Interviewer: The target is a DUF488 domain-containing protein from Alphaproteobacteria, with the sequence MILTSSWFTPLPADHLHIGISRGVPRGMKAGYKRYLKLNPGPWFNSCRTPKEYFDRYYGEILKPLDSARTVEEILQLADGKIPVLVCFESIKPESGWCDRALVSTWLHDELGMEVCEFGHEHLGHGWQHPKLDPALRKPLAP

The starting nanobody, numbered sequentially along its chain, is EVQLVESGGGVVQPGGSLRLSCVASRITFRLYAMAWYRQTPGNQRDWLATIIRDDKTSYADSVKGRFTVSRDNAKNTVYLQMNSLRPEDTALYYCRDYAGNYWGQGTLVTVSS

Predicted structure:
């Protein structure tokens, strides 16, 4: 099981923050891990639209990775805890889209995994993930 | 729900071969991504191999070139062909369904003289 959240969301003791953003919050306490292969490229601040960002992230970050190996590396980092992939954006709609949602779409399409937002599992996963830009959302294939 | 049953484990000499099977029961149309893992006592499960749609495969470095994952969708079965077996391959072998996060009960492989 892999979930998504923000850096700022408190987690139960059996869950682990795994950062996929280029940075970590200032003053963040120990007890997190980072999975750097999912960091966005240097272009992360220069895309003009959610579609442009999605295309860059998929083409440059996700496409070169092996999905099964990526899942295994994340599980190993979590060391028996439930890994929670985090970036800075909160669940609030005005906080915008986040890389964690793009990872959720990728793992759905590659492996059929249900990678939901922690505490908001009813909102969906993959192409329905709550932090996917609304213009990119589409029905999940059966 | 999915139930996974591994079979084909046993005792084999070093350098030998063994073919494991994983049969999915109750659901015949949802084997999109399946994996093999193994576990030794006191350790976490180690990922070995994954097969996804279009029979694309991925392997852990420790087994690449020796193990081959395959499947037969008509039989709802995933296979792990294990060649050039070594004593360190001795473990309980599990299959996994990624979509539902289902695991089998495991089949024991012992590699010894």
């Amino acid at each position: 099981m892999i979930l998504t959240s923000s850096w700022f969301t408190p987690l139960p003791a059996d869950h682990l923050h795994i950062g996929i953003s280029r940075g970590v919050p200032r003053g963040m306490k120990a007890g997190y891990k980072r999975y750097l292969k999912l960091n966005p490229g240097p272009w992360f601040n220069s895309c003009r639209t959610p579609k442009e960002y999605f295309d860059r992230y998929y083409g440059e970050i996700l496409k070169p990775l092996d999905s099964a190996r990526t899942v295994e590396e994340i599980l190993q980092l979590a060391d028996g805890k439930i890994p929670v992939l985090v970036c800075f954006e909160s669940i609030k709609p005005e906080s915008g889209w986040c890389d964690r949602a793009l990872v959720s779409t990728w793992l759905h399409d590659e492996l059929g995994m249900e990678v939901c937002e922690f505490g908001h599992e009813h909102l969906g996963h993959g192409w329905q993930h709550p932090k996917l830009d609304p213009a990119l959302r589409k029905p999940l294939a059966p | 729900e999915v139930q996974l049953v591994e079979s084909g484990g046993g005792v084999v000499q070093p350098g030998g071969s063994l073919r494991l099977s994983c049969v999915a029961s109750r659901i015949t149309f949802r084997l999109y991504a399946m994996a093999w893992y193994r576990q030794t006592p006191g350790n976490q499960r180690d990922w070995l191999a994954t097969i996804i749609r279009d029979d694309k495969t991925s392997y852990a470095d420790s087994v690449k070139g020796r193990f081959t994952v395959s499947r037969d969708n008509a039989k709802n079965t995933v296979y792990l062909q294990m060649n050039s077996l070594r004593p360190e391959d001795t473990a309980l072998y599990y299959c996994r369904d990624y979509a539902g996060n289902y695991w089998g009960q495991g089949t024991l492989v012992t590699v010894s003289s």

Designer: Every structure and binding effect we discuss is predicted by computation, not measured.

Interviewer: What does S58->D do in the nanobody's CDR2?

Designer: Predicted binding is greatly reduced. In the parent, S58 hydrogen bonds to the target's D66, whereas the mutant has no reliable bound arrangement. Aspartate probably replaces that bond with repulsion between two negative charges. Serine stays.

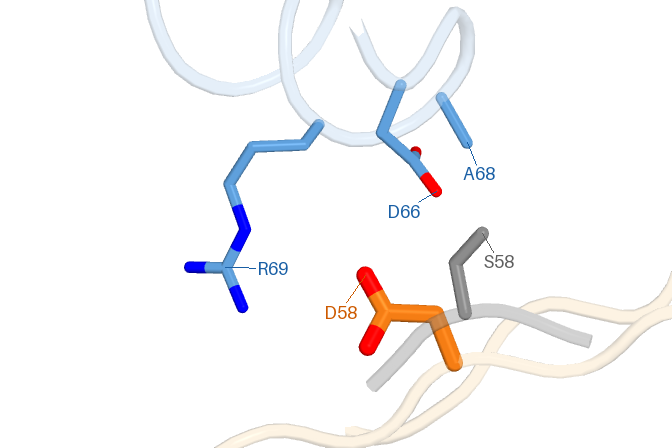
S58->D beside target D66, A68 and R69, with the old side chain gray, the new one orange and target residues blue. Dashes in these pictures mark polar contacts in a single prediction; the text follows the consensus of the predictions, so the two can differ.

Interviewer: What about Y32->F + Y98->H, in CDR1 and CDR3?

Designer: This pair sharply reduces predicted binding. The parent's Y32 only grazes target P142, while its Y98 rests against target L111 and M113. The mutant cannot be placed with confidence. A smaller, more polar histidine may cover those hydrophobic residues poorly, but the two effects can't be separated here. Neither substitution is kept.

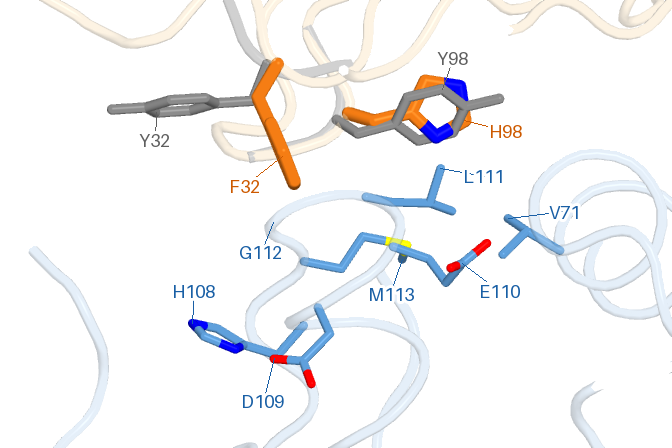
Y32->F + Y98->H laid onto the parent's pose, with target residues including L111, G112 and M113.

Interviewer: And I52->F in CDR2 + R96->G in CDR3?

Designer: Predicted binding is heavily reduced, so the parent stays. Both original residues make only light contact, I52 with target E110 and L111, and R96 with target M1 and L75. The mutant's placement is uncertain. Phenylalanine might crowd the interface, or glycine might loosen the base of CDR3.

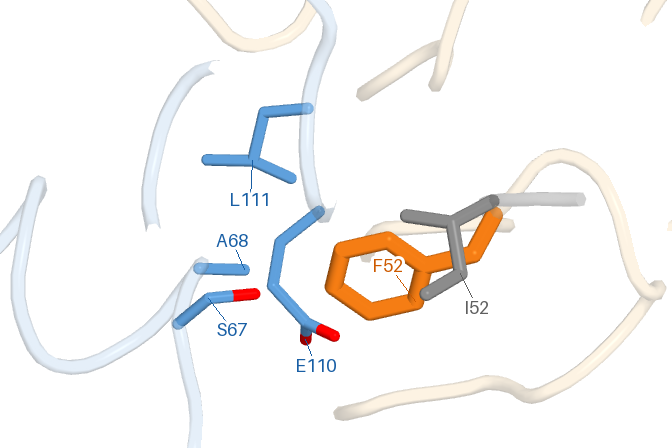
I52->F laid onto the parent's pose, near target S67, A68, E110 and L111.

Interviewer: How does K56->R + S58->D fare in CDR2?

Designer: It leaves predicted binding greatly reduced and is discarded. The parent's K56 brushes target E110 and its S58 bonds to target D66, but no dependable complex emerges for the mutant. S58->D is already damaging alone, so this says little about arginine at 56.

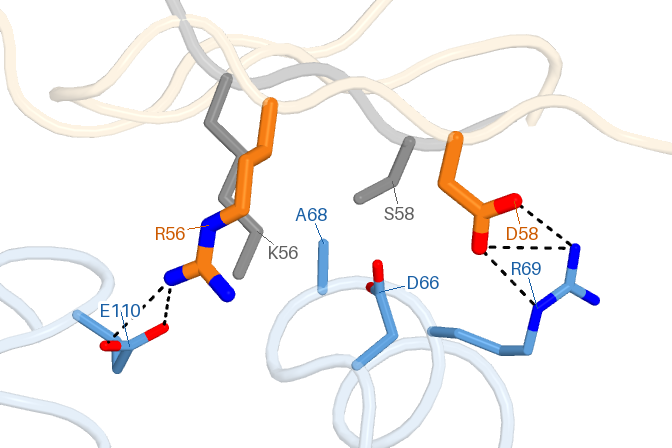
K56->R + S58->D with target D66, A68, R69 and E110.

Interviewer: What happens with I52->L in CDR2 + N101->D in CDR3?

Designer: Predicted binding is clearly improved, and this becomes the parent. Leucine retains the light contacts with target E110 and L111 and also reaches S67. Binder residue 101 skims target M1 before and after. Meanwhile, the binder's R53 moves its hydrogen bond from the backbone of target D109 to that of P142. Leucine's different branching may fit better, though neither substitution can take sole credit.

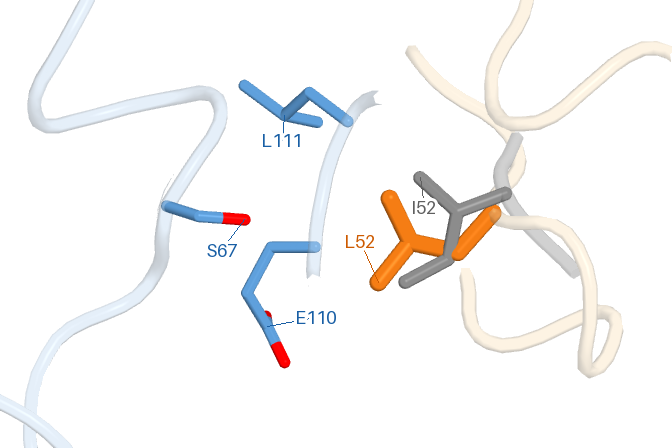
I52->L near target S67, E110 and L111.

Interviewer: What does R53->I do in CDR2?

Designer: A large reduction in predicted binding follows. Isoleucine cannot donate arginine's hydrogen bond to the backbone of target P142, and the mutant has no trustworthy placement. A short hydrophobic side chain may suit this partly acidic edge of the site less than a long, positive one. Arginine remains.

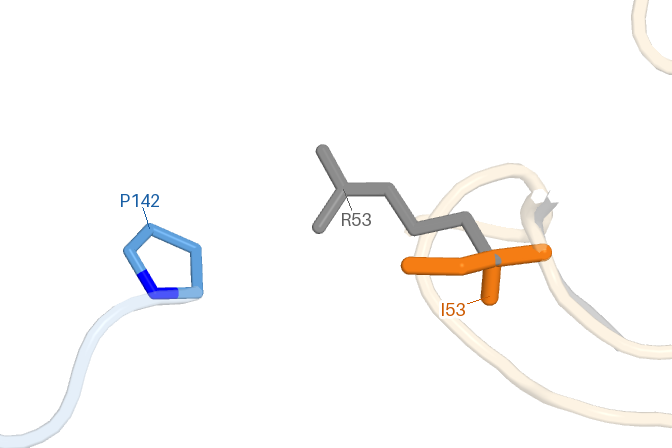
R53->I laid onto the parent's pose, beside target P142.

Interviewer: And R30->F in CDR1 + R53->F in CDR2?

Designer: Predicted binding is strongly reduced, and both arginines stay. In the parent, R30 lies against target P142 and R53 bonds to its backbone. Aromatic rings can stack on proline, yet this mutant has no convincing bound structure. Losing two positive charges may matter, but the share due to position 30 is unknown.

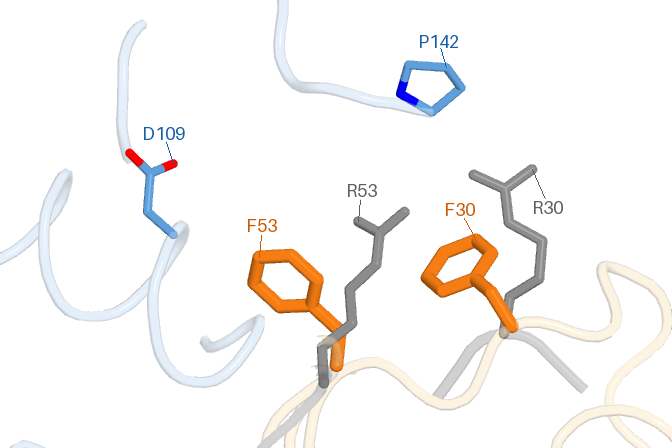
R30->F + R53->F with target D109 and P142.

Interviewer: What comes of D55->G + K56->R in CDR2?

Designer: The pair clearly improves predicted binding and is carried forward. Neither position has a lasting target contact in the parent. In the mutant, G55 still has none, but R56 forms a salt bridge with target E110. Arginine's broad, charged tip pairs well with glutamate, while glycine could help by relaxing the turn or removing a negative charge. Either or both may contribute.

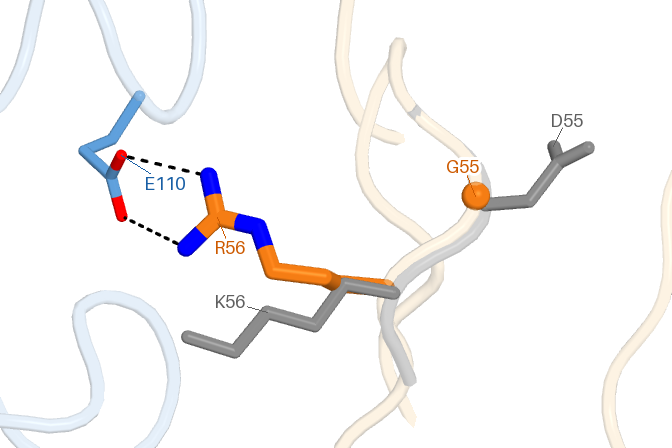
D55->G + K56->R with target E110.

Interviewer: How about Y32->H in CDR1 + R53->Y in CDR2?

Designer: Here predicted binding is greatly reduced. The parent's Y32 now sits against target G112, and histidine loses that contact. R53 lightly touches target D109 and P142, while tyrosine reaches only D109. Thinner packing and the lost charge are both plausible causes. The parent stays.

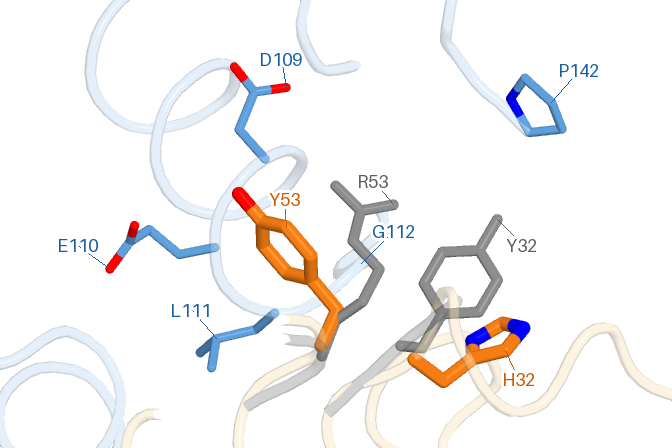
Y32->H + R53->Y with target residues including D109, G112 and P142.

Interviewer: What is the effect of Y32->T in CDR1 + T50->I in CDR2?

Designer: Predicted binding is sharply reduced, so neither is kept. The parent's Y32 covers target G112 and its T50 fits against target A68. How the mutant would sit is unclear. Threonine may be too short to replace the ring, or isoleucine too bulky opposite A68.

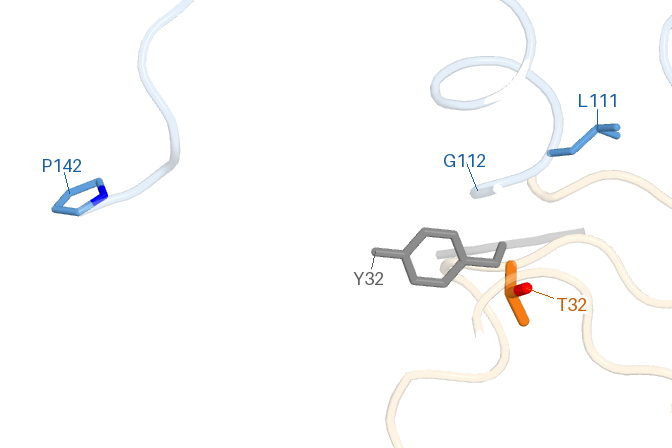
Y32->T near target L111, G112 and P142.

Interviewer: And S58->R + Y59->H in CDR2?

Designer: They reduce predicted binding by a wide margin and are dropped. R58 does lie against target D66 and forms a salt bridge in place of serine's hydrogen bond. However, binder position 59 loses its backbone hydrogen bond to target R69, and the binder's framework W47 also loses contact with R69. The new charge pair apparently cannot compensate for that disruption.

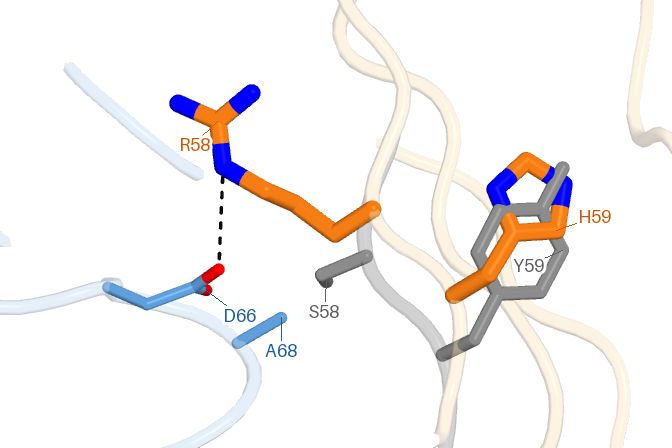
S58->R + Y59->H with target D66 and A68.

Interviewer: What does M34->V do in CDR1?

Designer: Predicted binding is clearly improved, making this the new parent. Neither methionine nor valine makes steady contact with the target. Elsewhere, though, the binder's Y32 gains a hydrogen bond to the backbone of target D109, and its Y98 gains one to target E72. This position usually faces the nanobody's core, so valine may act indirectly by adjusting how the loops sit.

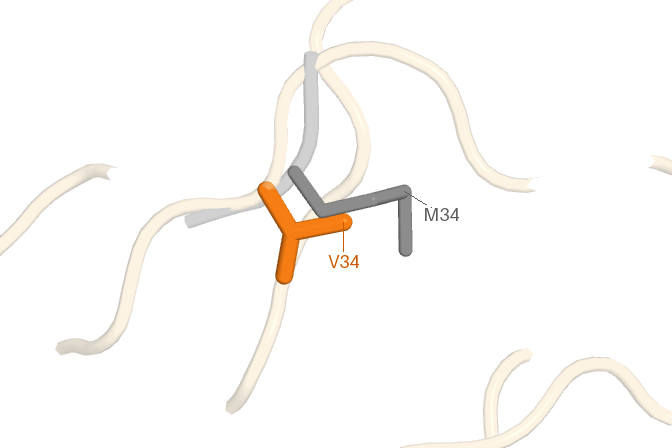
M34->V, with no target residue close enough to be drawn.

Interviewer: What about S58->V + Y59->H in CDR2?

Designer: This mutant's predicted binding is greatly reduced, and the parent stands. The hydrogen bonds to target D66 and R69 both vanish, the nanobody shifts, and its Y32 loses the bond to target D109. Valine lacks serine's hydroxyl, while histidine might disturb the backbone at 59. Both mutants with H59 lose its R69 bond, but both also change position 58, so the cause remains open.

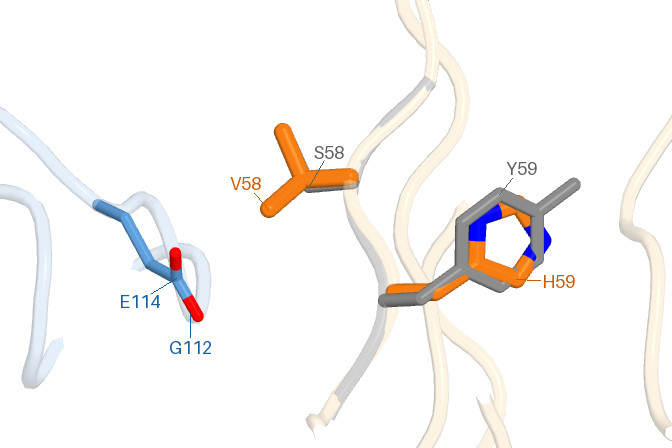
S58->V + Y59->H with the old binder laid onto the new pose, near target G112 and E114.

Interviewer: And Y32->F by itself?

Designer: Predicted binding is essentially unchanged, so tyrosine stays. Phenylalanine gives up the hydrogen bond to the backbone of target D109 but still lies against L111 and G112. The ring seems to matter more than its hydroxyl, and that bond alone is unlikely to explain the gain from M34->V. This also casts suspicion on Y98->H in the earlier pair, although the parent differs.

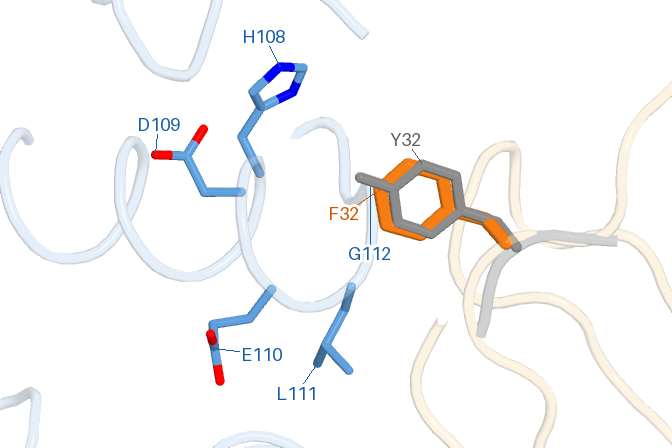
Y32->F with target residues including D109, L111 and G112.

Interviewer: How does R53->K in CDR2 + D101->N in CDR3 fare?

Designer: It leaves predicted binding about the same and is not adopted. The binder's faint contacts, from 53 to target P142 and from 101 to target M1, both disappear. Lysine appears acceptable where isoleucine is not, suggesting that length or positive charge matters more than a particular bond. Restoring N101 at no evident cost also hints that I52->L drives the earlier gain, though neither reversal nor gain is isolated.

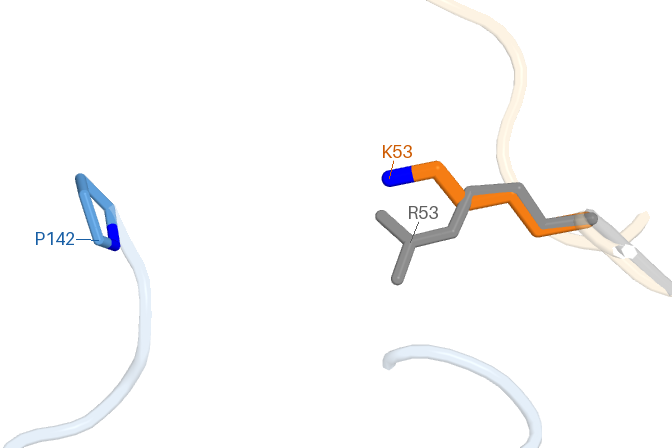
R53->K beside target P142.

Interviewer: What happens with S58->G in CDR2 + Y98->S in CDR3?

Designer: Predicted binding is severely reduced, and both are rejected. The parent's S58 bonds to target D66, while its Y98 bonds to target E72 and covers L111 and M113. The mutant has no credible placement. Glycine has no hydroxyl and serine cannot fill a ring's space, so two separate anchors are probably weakened.

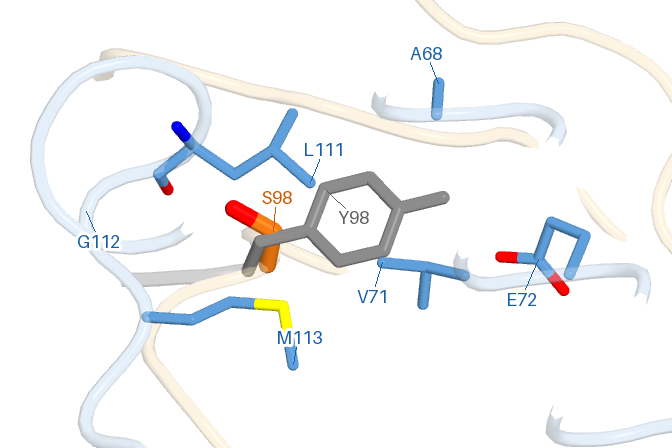
Y98->S laid onto the parent's pose, with target residues including E72, L111 and M113.

Interviewer: And G100->S in CDR3?

Designer: There is no appreciable change in predicted binding, so glycine stays. G100 only grazes target G112, and serine makes no persistent contact. This position seems peripheral enough to tolerate a small side chain.

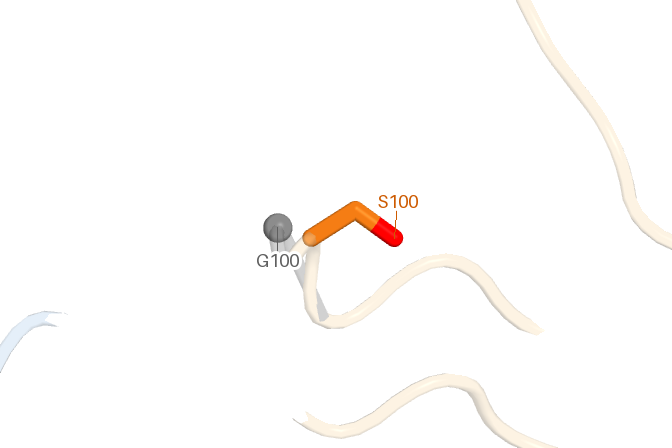
G100->S, with no target residue near enough to be drawn.

Interviewer: Which design is best overall?

Designer: The one carrying M34->V + I52->L + D55->G + K56->R + N101->D. Its predicted binding is greatly improved over the start, and its interface is modelled with confidence.

Its sequence is EVQLVESGGGVVQPGGSLRLSCVASRITFRLYAVAWYRQTPGNQRDWLATILRDGRTSYADSVKGRFTVSRDNAKNTVYLQMNSLRPEDTALYYCRDYAGDYWGQGTLVTVSS

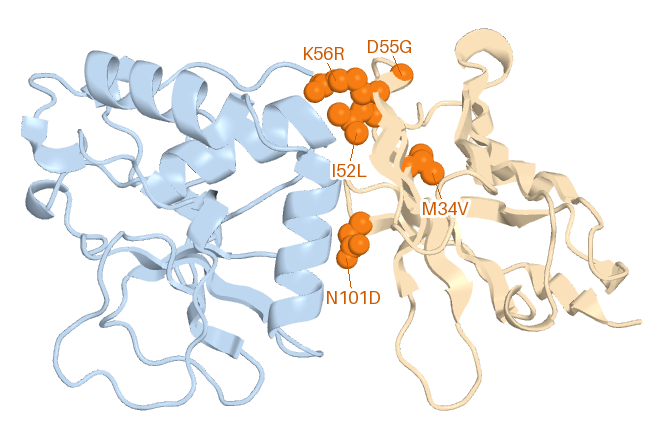
The whole final complex, with the target pale blue, the binder pale orange and side chains that differ from the start as orange spheres.

Interviewer: What does this target want from a binder?

Designer: The predictions favor hydrophobic cover over target L111, G112 and M113, supplied by the binder's Y32, A33, L52, Y98 and A99. Position 32 accepts tyrosine or phenylalanine, and A99 adds a backbone hydrogen bond to target L111.

Along the neighboring target helix, they favor matched polar groups and close packing. The binder's small hydroxyl at S58 meets target D66, and its T50 fits against A68. Target R69 is held by the binder's W47, D61 and Y59 backbone, and target E72 by its Y37, W47, R96 and Y98. Binder R56 pairs with target E110, position 53 does best with a long, positive side chain, and valine at 34 appears to help from behind the interface.

The clearest things to avoid are aspartate at binder position 58 and isoleucine at 53. On the less certain evidence of paired substitutions, the predictions also disfavor other replacements of S58, aromatics at 53, and histidine or small side chains in place of the rings at 32 and 98. The same caution applies to histidine at 59.